Engineer: The target is an ArsC family protein from Peptostreptococcus anaerobius: MNTLICYKKCTTCKAVEKLMKDQAIDYGIREIDKDNPTKDELKKWKEMSGLDLKRFFNTSGKIYKEMGLSKKLKDIPEDEQFDMLASDGMLVKRPILLLDDSRIFVGPDVKKYLLGELDEDK

The starting binder is a nanobody: QVQLVESGGGLVQAGGSLRLSCAASRRDSSIMSMAWFRQAPGKEREFVAKILLILDETTYGDSVKGRFTISRDKGKNTVYLQMDSLKPEDTAVYYCAASSKFLSSNRAEEFNYWGQGTQVTVSS

The two are predicted to dock like this:
Amino acid sequence: MNTLICYKKCTTCKAVEKLMKDQAIDYGIREIDKDNPTKDELKKWKEMSGLDLKRFFNTSGKIYKEMGLSKKLKDIPEDEQFDMLASDGMLVKRPILLLDDSRIFVGPDVKKYLLGELDEDK
Amino acid sequence: QVQLVESGGGLVQAGGSLRLSCAASRRDSSIMSMAWFRQAPGKEREFVAKILLILDETTYGDSVKGRFTISRDKGKNTVYLQMDSLKPEDTAVYYCAASSKFLSSNRAEEFNYWGQGTQVTVSS
């Protein structure tokens, strides 16, 4: 089962849904602000993706900017960064695409993957 | 469910000091902020101080700024309110509150856990 984790008012998420439907990819929707990622899920997804944890933060978001997190994250232990992300789904980068239980794409990589523009060898 | 327990309230003379403590009944890493509110008889509940636990960033109500200090024990979900230069107007029931959200707001509605309160009485 494929899952697209999105915020309903996000235009990028709407564009991703259109691409998935146009390609006949079956998926379920998970609303990031109502069914936000758990700490255990975020740990698993970071490991699956190989991405730096910062890539899971909504760095253009209001919370991120207002709290000055761009300067502070490196001083926060990784376990506490997971706690922060799990506390509020609006702090989490979206969209997130989970393909079955094996592959994950985060943020702009979701659209790049669907358009065949992602370098999967990296 | 997290339960918050306040302690350290009592009677003190004007100009004196008092230290309140608030402990969570169990450690819960989902708590992002803790705060103190107070309510005097016949008045609405008033924001006193807040601390964002991960960042150790503090915010104070205008009426207590410079006199009160919020702090916490690292590694515990325990916060303190050091109250110096106390005035009769500080007489109130003081409530500990906690939020699971990473918030910048000081509104009581943003806090999902509350203690039972501890009485502070400042005599003239």

Where do they meet?

Analyst: On a mostly helical patch where the target's hydrophobic Ile63, Met67, Ile76 and Met84 lie among charged residues. From the binder's CDR1, Ser29 hydrogen-bonds to Asp83, and Met32 rests against Asp83 and Ser87. From CDR2, Ile54 meets Ile76, Glu80 and Met84, Leu55 lies against Lys72 and Ile76, and Glu57 forms a salt bridge with Lys72. From CDR3, Phe102 covers Ile63, Met67 and Met84. Numbering is sequential along each chain, not by an antibody scheme. All structures and binding changes here are computed, not measured in a lab.

Engineer: What does leucine in place of Ser104, in CDR3, do?

Analyst: It is predicted to boost binding, and this candidate becomes the reference, the design to beat. Serine only grazes the target's Glu66 and Met67, whereas leucine settles against Glu66, probably helped by its longer nonpolar reach. Elsewhere, the binder's Lys101 gains a salt bridge to Asp88, Leu55 shifts from Lys72 to Met67, and Phe102 loses Ile63.

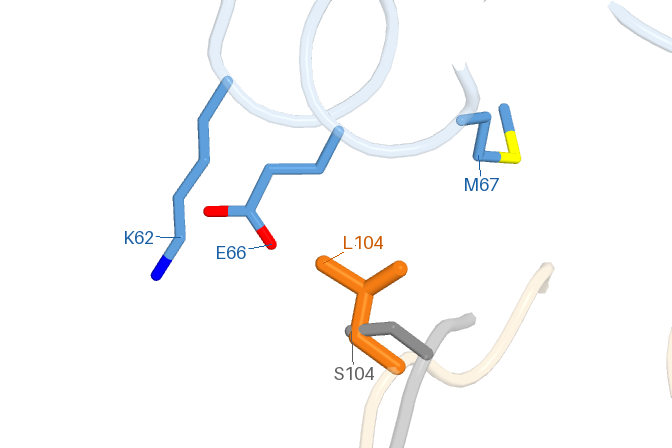
Leucine (orange) in place of Ser104 (gray), with the target's Lys62, Glu66 and Met67 in blue. Throughout, dashed lines are the polar contacts of just the one model drawn; only those that persist from model to model count as bonds in the text.

Engineer: And isoleucine in place of Phe102, in the same loop?

Analyst: This candidate is predicted to bind more tightly and takes over as the reference. The ring touches the target's Met67 and Met84. Isoleucine touches Ile63 and Met84, while the binder's Leu104 picks up Met67. The smaller, branched side chain may let the loop fit more closely.

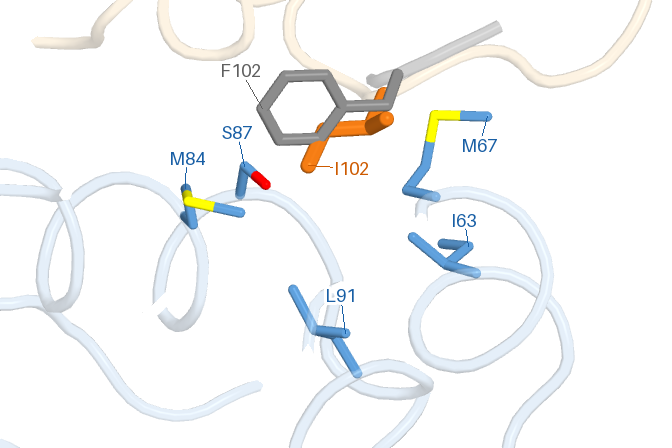
Isoleucine in place of Phe102, near the target's Ile63, Met67 and Met84.

Engineer: What about aspartate in place of Ser33, in CDR1, with phenylalanine in place of Ile102?

Analyst: The pair is predicted to diminish binding sharply. Phenylalanine trades the target's Ile63 for Met67 and Leu91, and the binder's Leu55 moves from Met67 to Lys72 and Ile76. Undoing the previous gain plausibly explains part of the loss. Aspartate may add to it, though neither residue at 33 has a steady target contact.

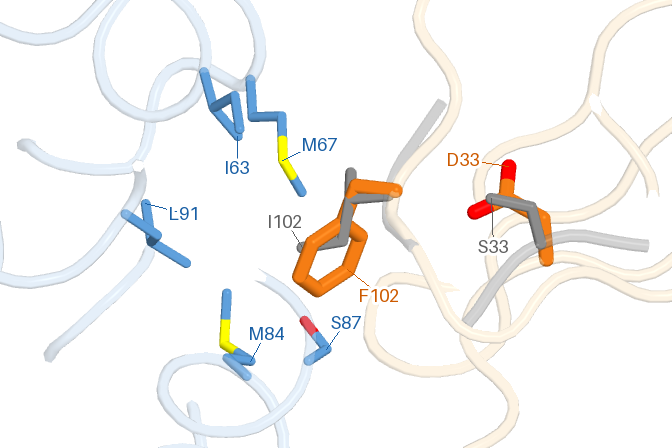
Aspartate in place of Ser33 and phenylalanine in place of Ile102, with the target's Ile63, Met67, Met84 and Leu91.

Engineer: How does arginine in place of Leu104 fare?

Analyst: That candidate is expected to be a much weaker binder. In the reference, leucine nestles among the target's Lys62, Ile63, Glu66 and Met67. With arginine there is no reliable bound structure to inspect, but a long, charged side chain presumably suits this partly hydrophobic spot poorly, even with Glu66 nearby.

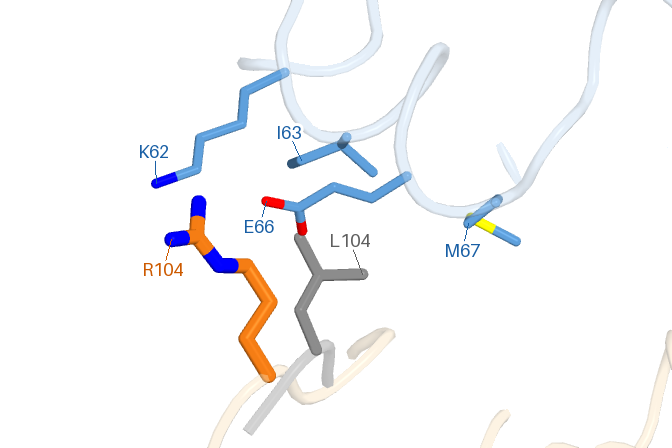
Arginine in place of Leu104, with the target's Lys62, Ile63, Glu66 and Met67.

Engineer: Over in CDR2, what about lysine in place of Ile54?

Analyst: It is predicted to be harmful. Lysine keeps the target's Glu80 and Met84 and adds a salt bridge to Asp83, but loses Ile76, while the binder's Leu55 gains Leu69. The new charge pair apparently does not repay the lost hydrophobic packing.

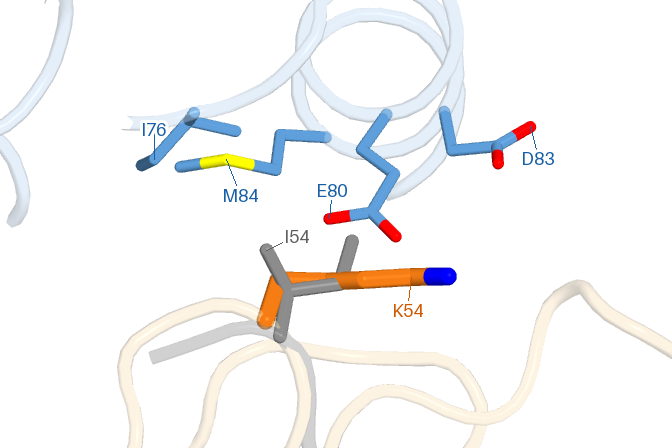
Lysine in place of Ile54, with the target's Ile76, Glu80, Asp83 and Met84.

Engineer: And serine in place of Lys101, in CDR3?

Analyst: The candidate is predicted to bind far more weakly, and its placement on the target is uncertain. Lysine only brushes the target's Ser87 and Asp88 in the reference, so direct contacts do not explain so large a loss. Its salt bridge to Asp88 in an earlier candidate suggests that charge attraction matters.

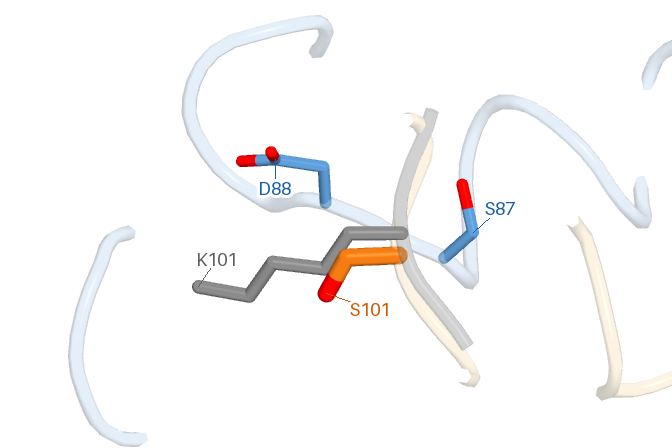
Serine in place of Lys101, with the target's Ser87 and Asp88.

Engineer: What happens with threonine in place of Ile102?

Analyst: It is predicted to diminish binding. Threonine touches the target's Met67 instead of Ile63 and Met84, and the binder's Leu52 and Leu104 both lose Met67. Threonine is branched like isoleucine, but is probably too short and polar for this hydrophobic patch.

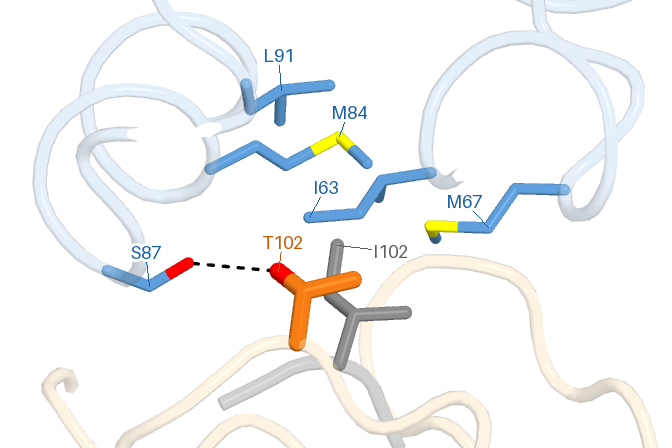
Threonine in place of Ile102, near the target's Ile63, Met67 and Met84.

Engineer: What about lysine in place of Leu55, in CDR2?

Analyst: That replacement is predicted to be very harmful. Leucine lies against the target's Met67 and Met84 in this reference, while lysine yields no trustworthy binding geometry. A positive charge is likely unwelcome beside those methionines and the target's own Lys72.

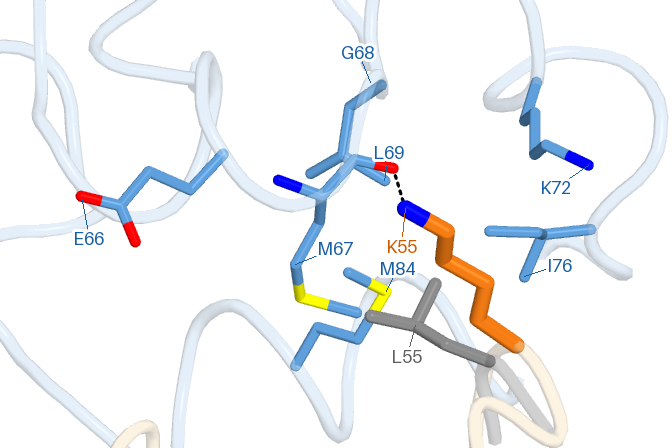
Lysine in place of Leu55, with the target's Met67, Lys72, Ile76 and Met84.

Engineer: And valine in place of Ser30, in CDR1, with phenylalanine in place of Leu52, in CDR2?

Analyst: This candidate is expected to be a stronger binder, and both replacements enter the reference. Valine presses against the target's Asp83, which serine only skims, and phenylalanine keeps leucine's contact with Met67. The binder's Leu55 moves from Met67 to Lys72 and Ile76, and Glu57 also meets Lys72. The larger side chains may fill the interface better, but neither can be credited separately.

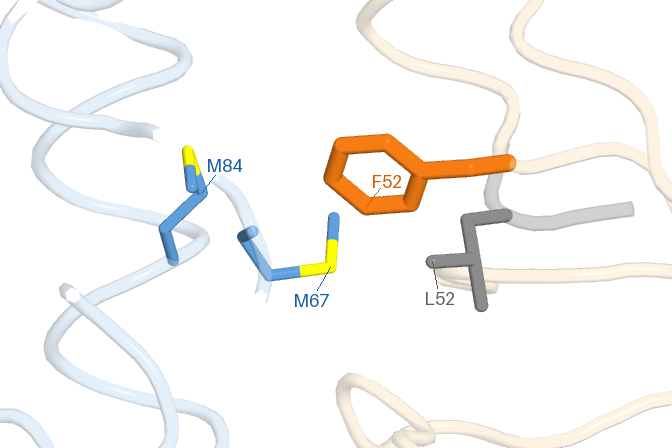
Phenylalanine in place of Leu52, with the target's Met67 and Met84.

Engineer: What does glycine in place of Ser105, in CDR3, do?

Analyst: It is predicted to be harmless, with binding about unchanged, so the reference keeps serine. Neither residue makes a lasting contact with the target.

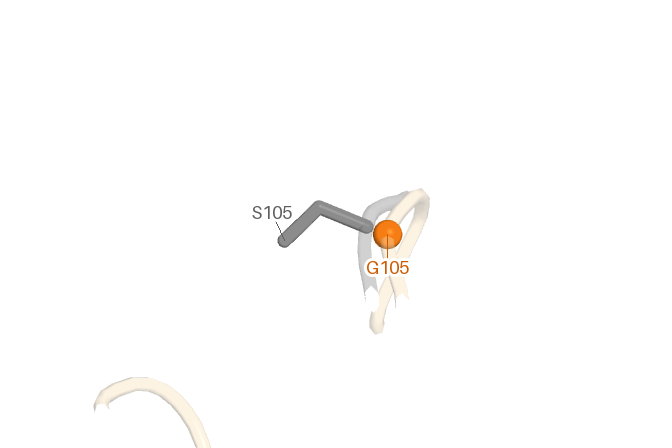
Glycine in place of Ser105, with no target residue close enough to show.

Engineer: How about phenylalanine in place of Leu104?

Analyst: The candidate is predicted to bind more weakly. The ring retains the target's Lys62, Ile63 and Glu66 but misses Met67, and the binder's Met32 loses Met84. Shape seems to matter here as well as hydrophobicity.

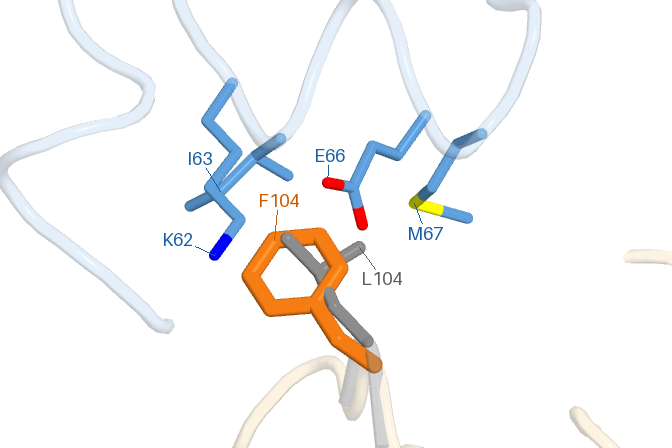
Phenylalanine in place of Leu104, with the target's Lys62, Ile63, Glu66 and Met67.

Engineer: And tyrosine in place of Leu55, together with isoleucine in place of Leu104?

Analyst: Together they are predicted to diminish binding greatly. Tyrosine keeps the target's Lys72 and Ile76 and adds Met67, but the binder's Glu57 loses Lys72. Isoleucine retains only Lys62, giving up Ile63, Glu66 and Met67. Its branch nearer the backbone may spoil the fit, although either replacement could be responsible.

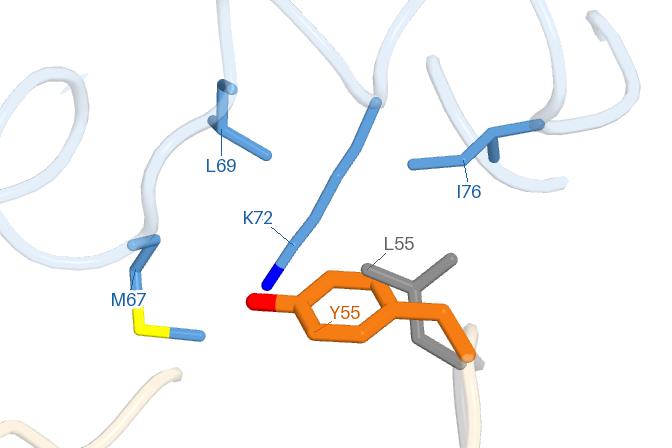
Tyrosine in place of Leu55, with the target's Met67, Lys72 and Ile76.

Engineer: What does lysine in place of Leu55 do in the current reference?

Analyst: Again, the candidate is expected to be a far weaker binder. Leucine now sits against the target's Lys72 and Ile76, and lysine still gives no dependable bound arrangement. The position appears to disfavor a positive charge in either setting.

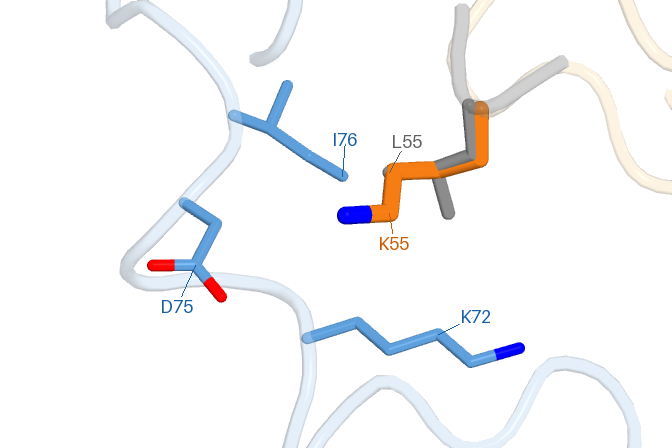
Lysine in place of Leu55, with the target's Lys72, Asp75 and Ile76.

Engineer: And serine in place of Leu55?

Analyst: It is predicted to be very harmful too. Serine touches the target's Met67 and hydrogen-bonds to that residue's backbone, while its own backbone bonds to Lys72. However, leucine's packing against Lys72 and Ile76 disappears, and the binder's Leu104 loses Met67. The hydrogen bonds seem a poor substitute for nonpolar bulk.

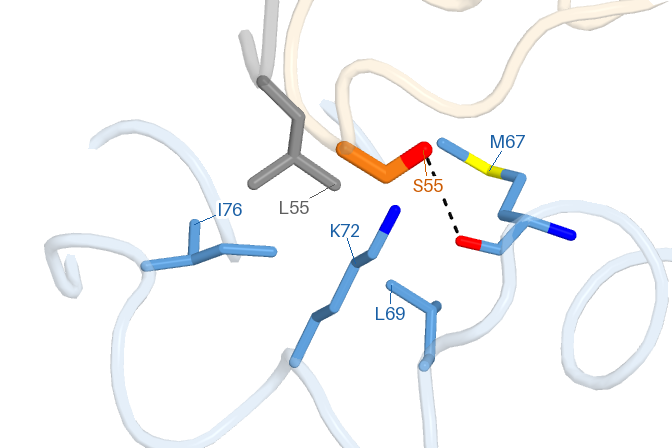
Serine in place of Leu55, with the target's Met67, Lys72 and Ile76.

Engineer: What about methionine in place of Ser33, with glycine in place of Ser105?

Analyst: The pair is predicted to boost binding, and both join the reference. Neither position steadily touches the target before or after, so contacts do not explain the gain. Since glycine alone changes little, methionine probably contributes, by itself or with glycine, perhaps by supporting the loops.

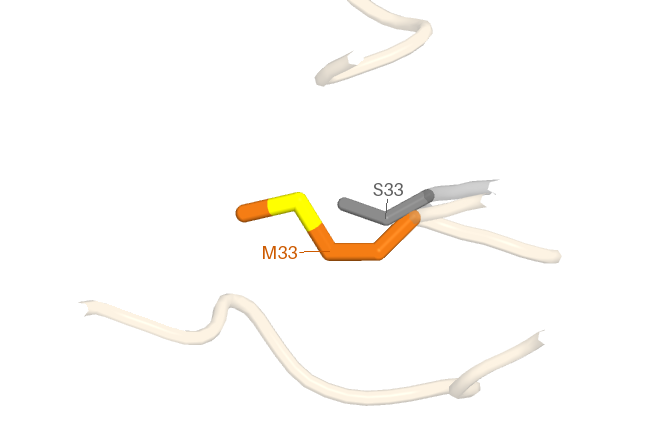
Methionine in place of Ser33, with no target residue close enough to show.

Engineer: Which design comes out best overall?

Analyst: That latest candidate, which is predicted to bind far more tightly than the starting nanobody, with a confidently modelled interface. It carries Val30, Met33, Phe52, Ile102, Leu104 and Gly105.

Its sequence is: QVQLVESGGGLVQAGGSLRLSCAASRRDSVIMMMAWFRQAPGKEREFVAKIFLILDETTYGDSVKGRFTISRDKGKNTVYLQMDSLKPEDTAVYYCAASSKILLGNRAEEFNYWGQGTQVTVSS

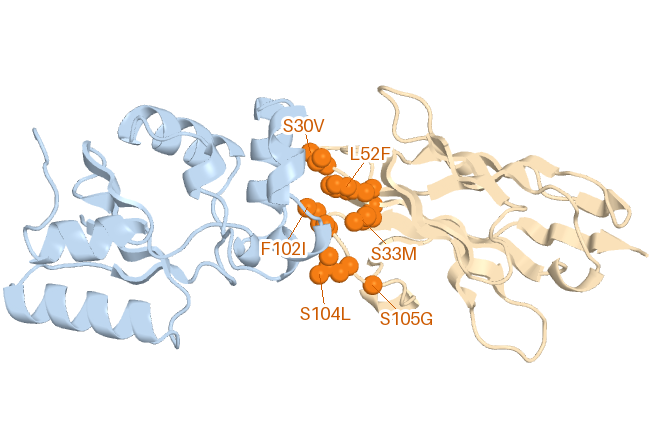
The whole final complex, with the target pale blue, the binder pale orange and side chains that differ from the start as orange spheres.

Engineer: So what does this target want from a binder?

Analyst: The predictions favor well-fitted aliphatic side chains over its hydrophobic patch. In CDR3, Ile102 covers the target's Ile63, Met67 and Met84, and Leu104 fits among Lys62, Ile63, Glu66 and Met67. In CDR2, Ile54 and Leu55 meet around the target's Ile76. The binder's Phe52 on Met67, and its Val30 and Met32 by Asp83, extend that surface, though their separate contributions are unknown.

The predictions also favor keeping Lys101 near the target's Asp88, and the best design retains Glu57's salt bridge to the target's Lys72. Met33 with Gly105 appears to help indirectly.

They disfavor positive charges at binder positions 54, 55 and 104, small polar residues at 55 and 102, and phenylalanine at 102 or 104. A new salt bridge or hydrogen bond is not predicted to pay off here when it costs hydrophobic packing.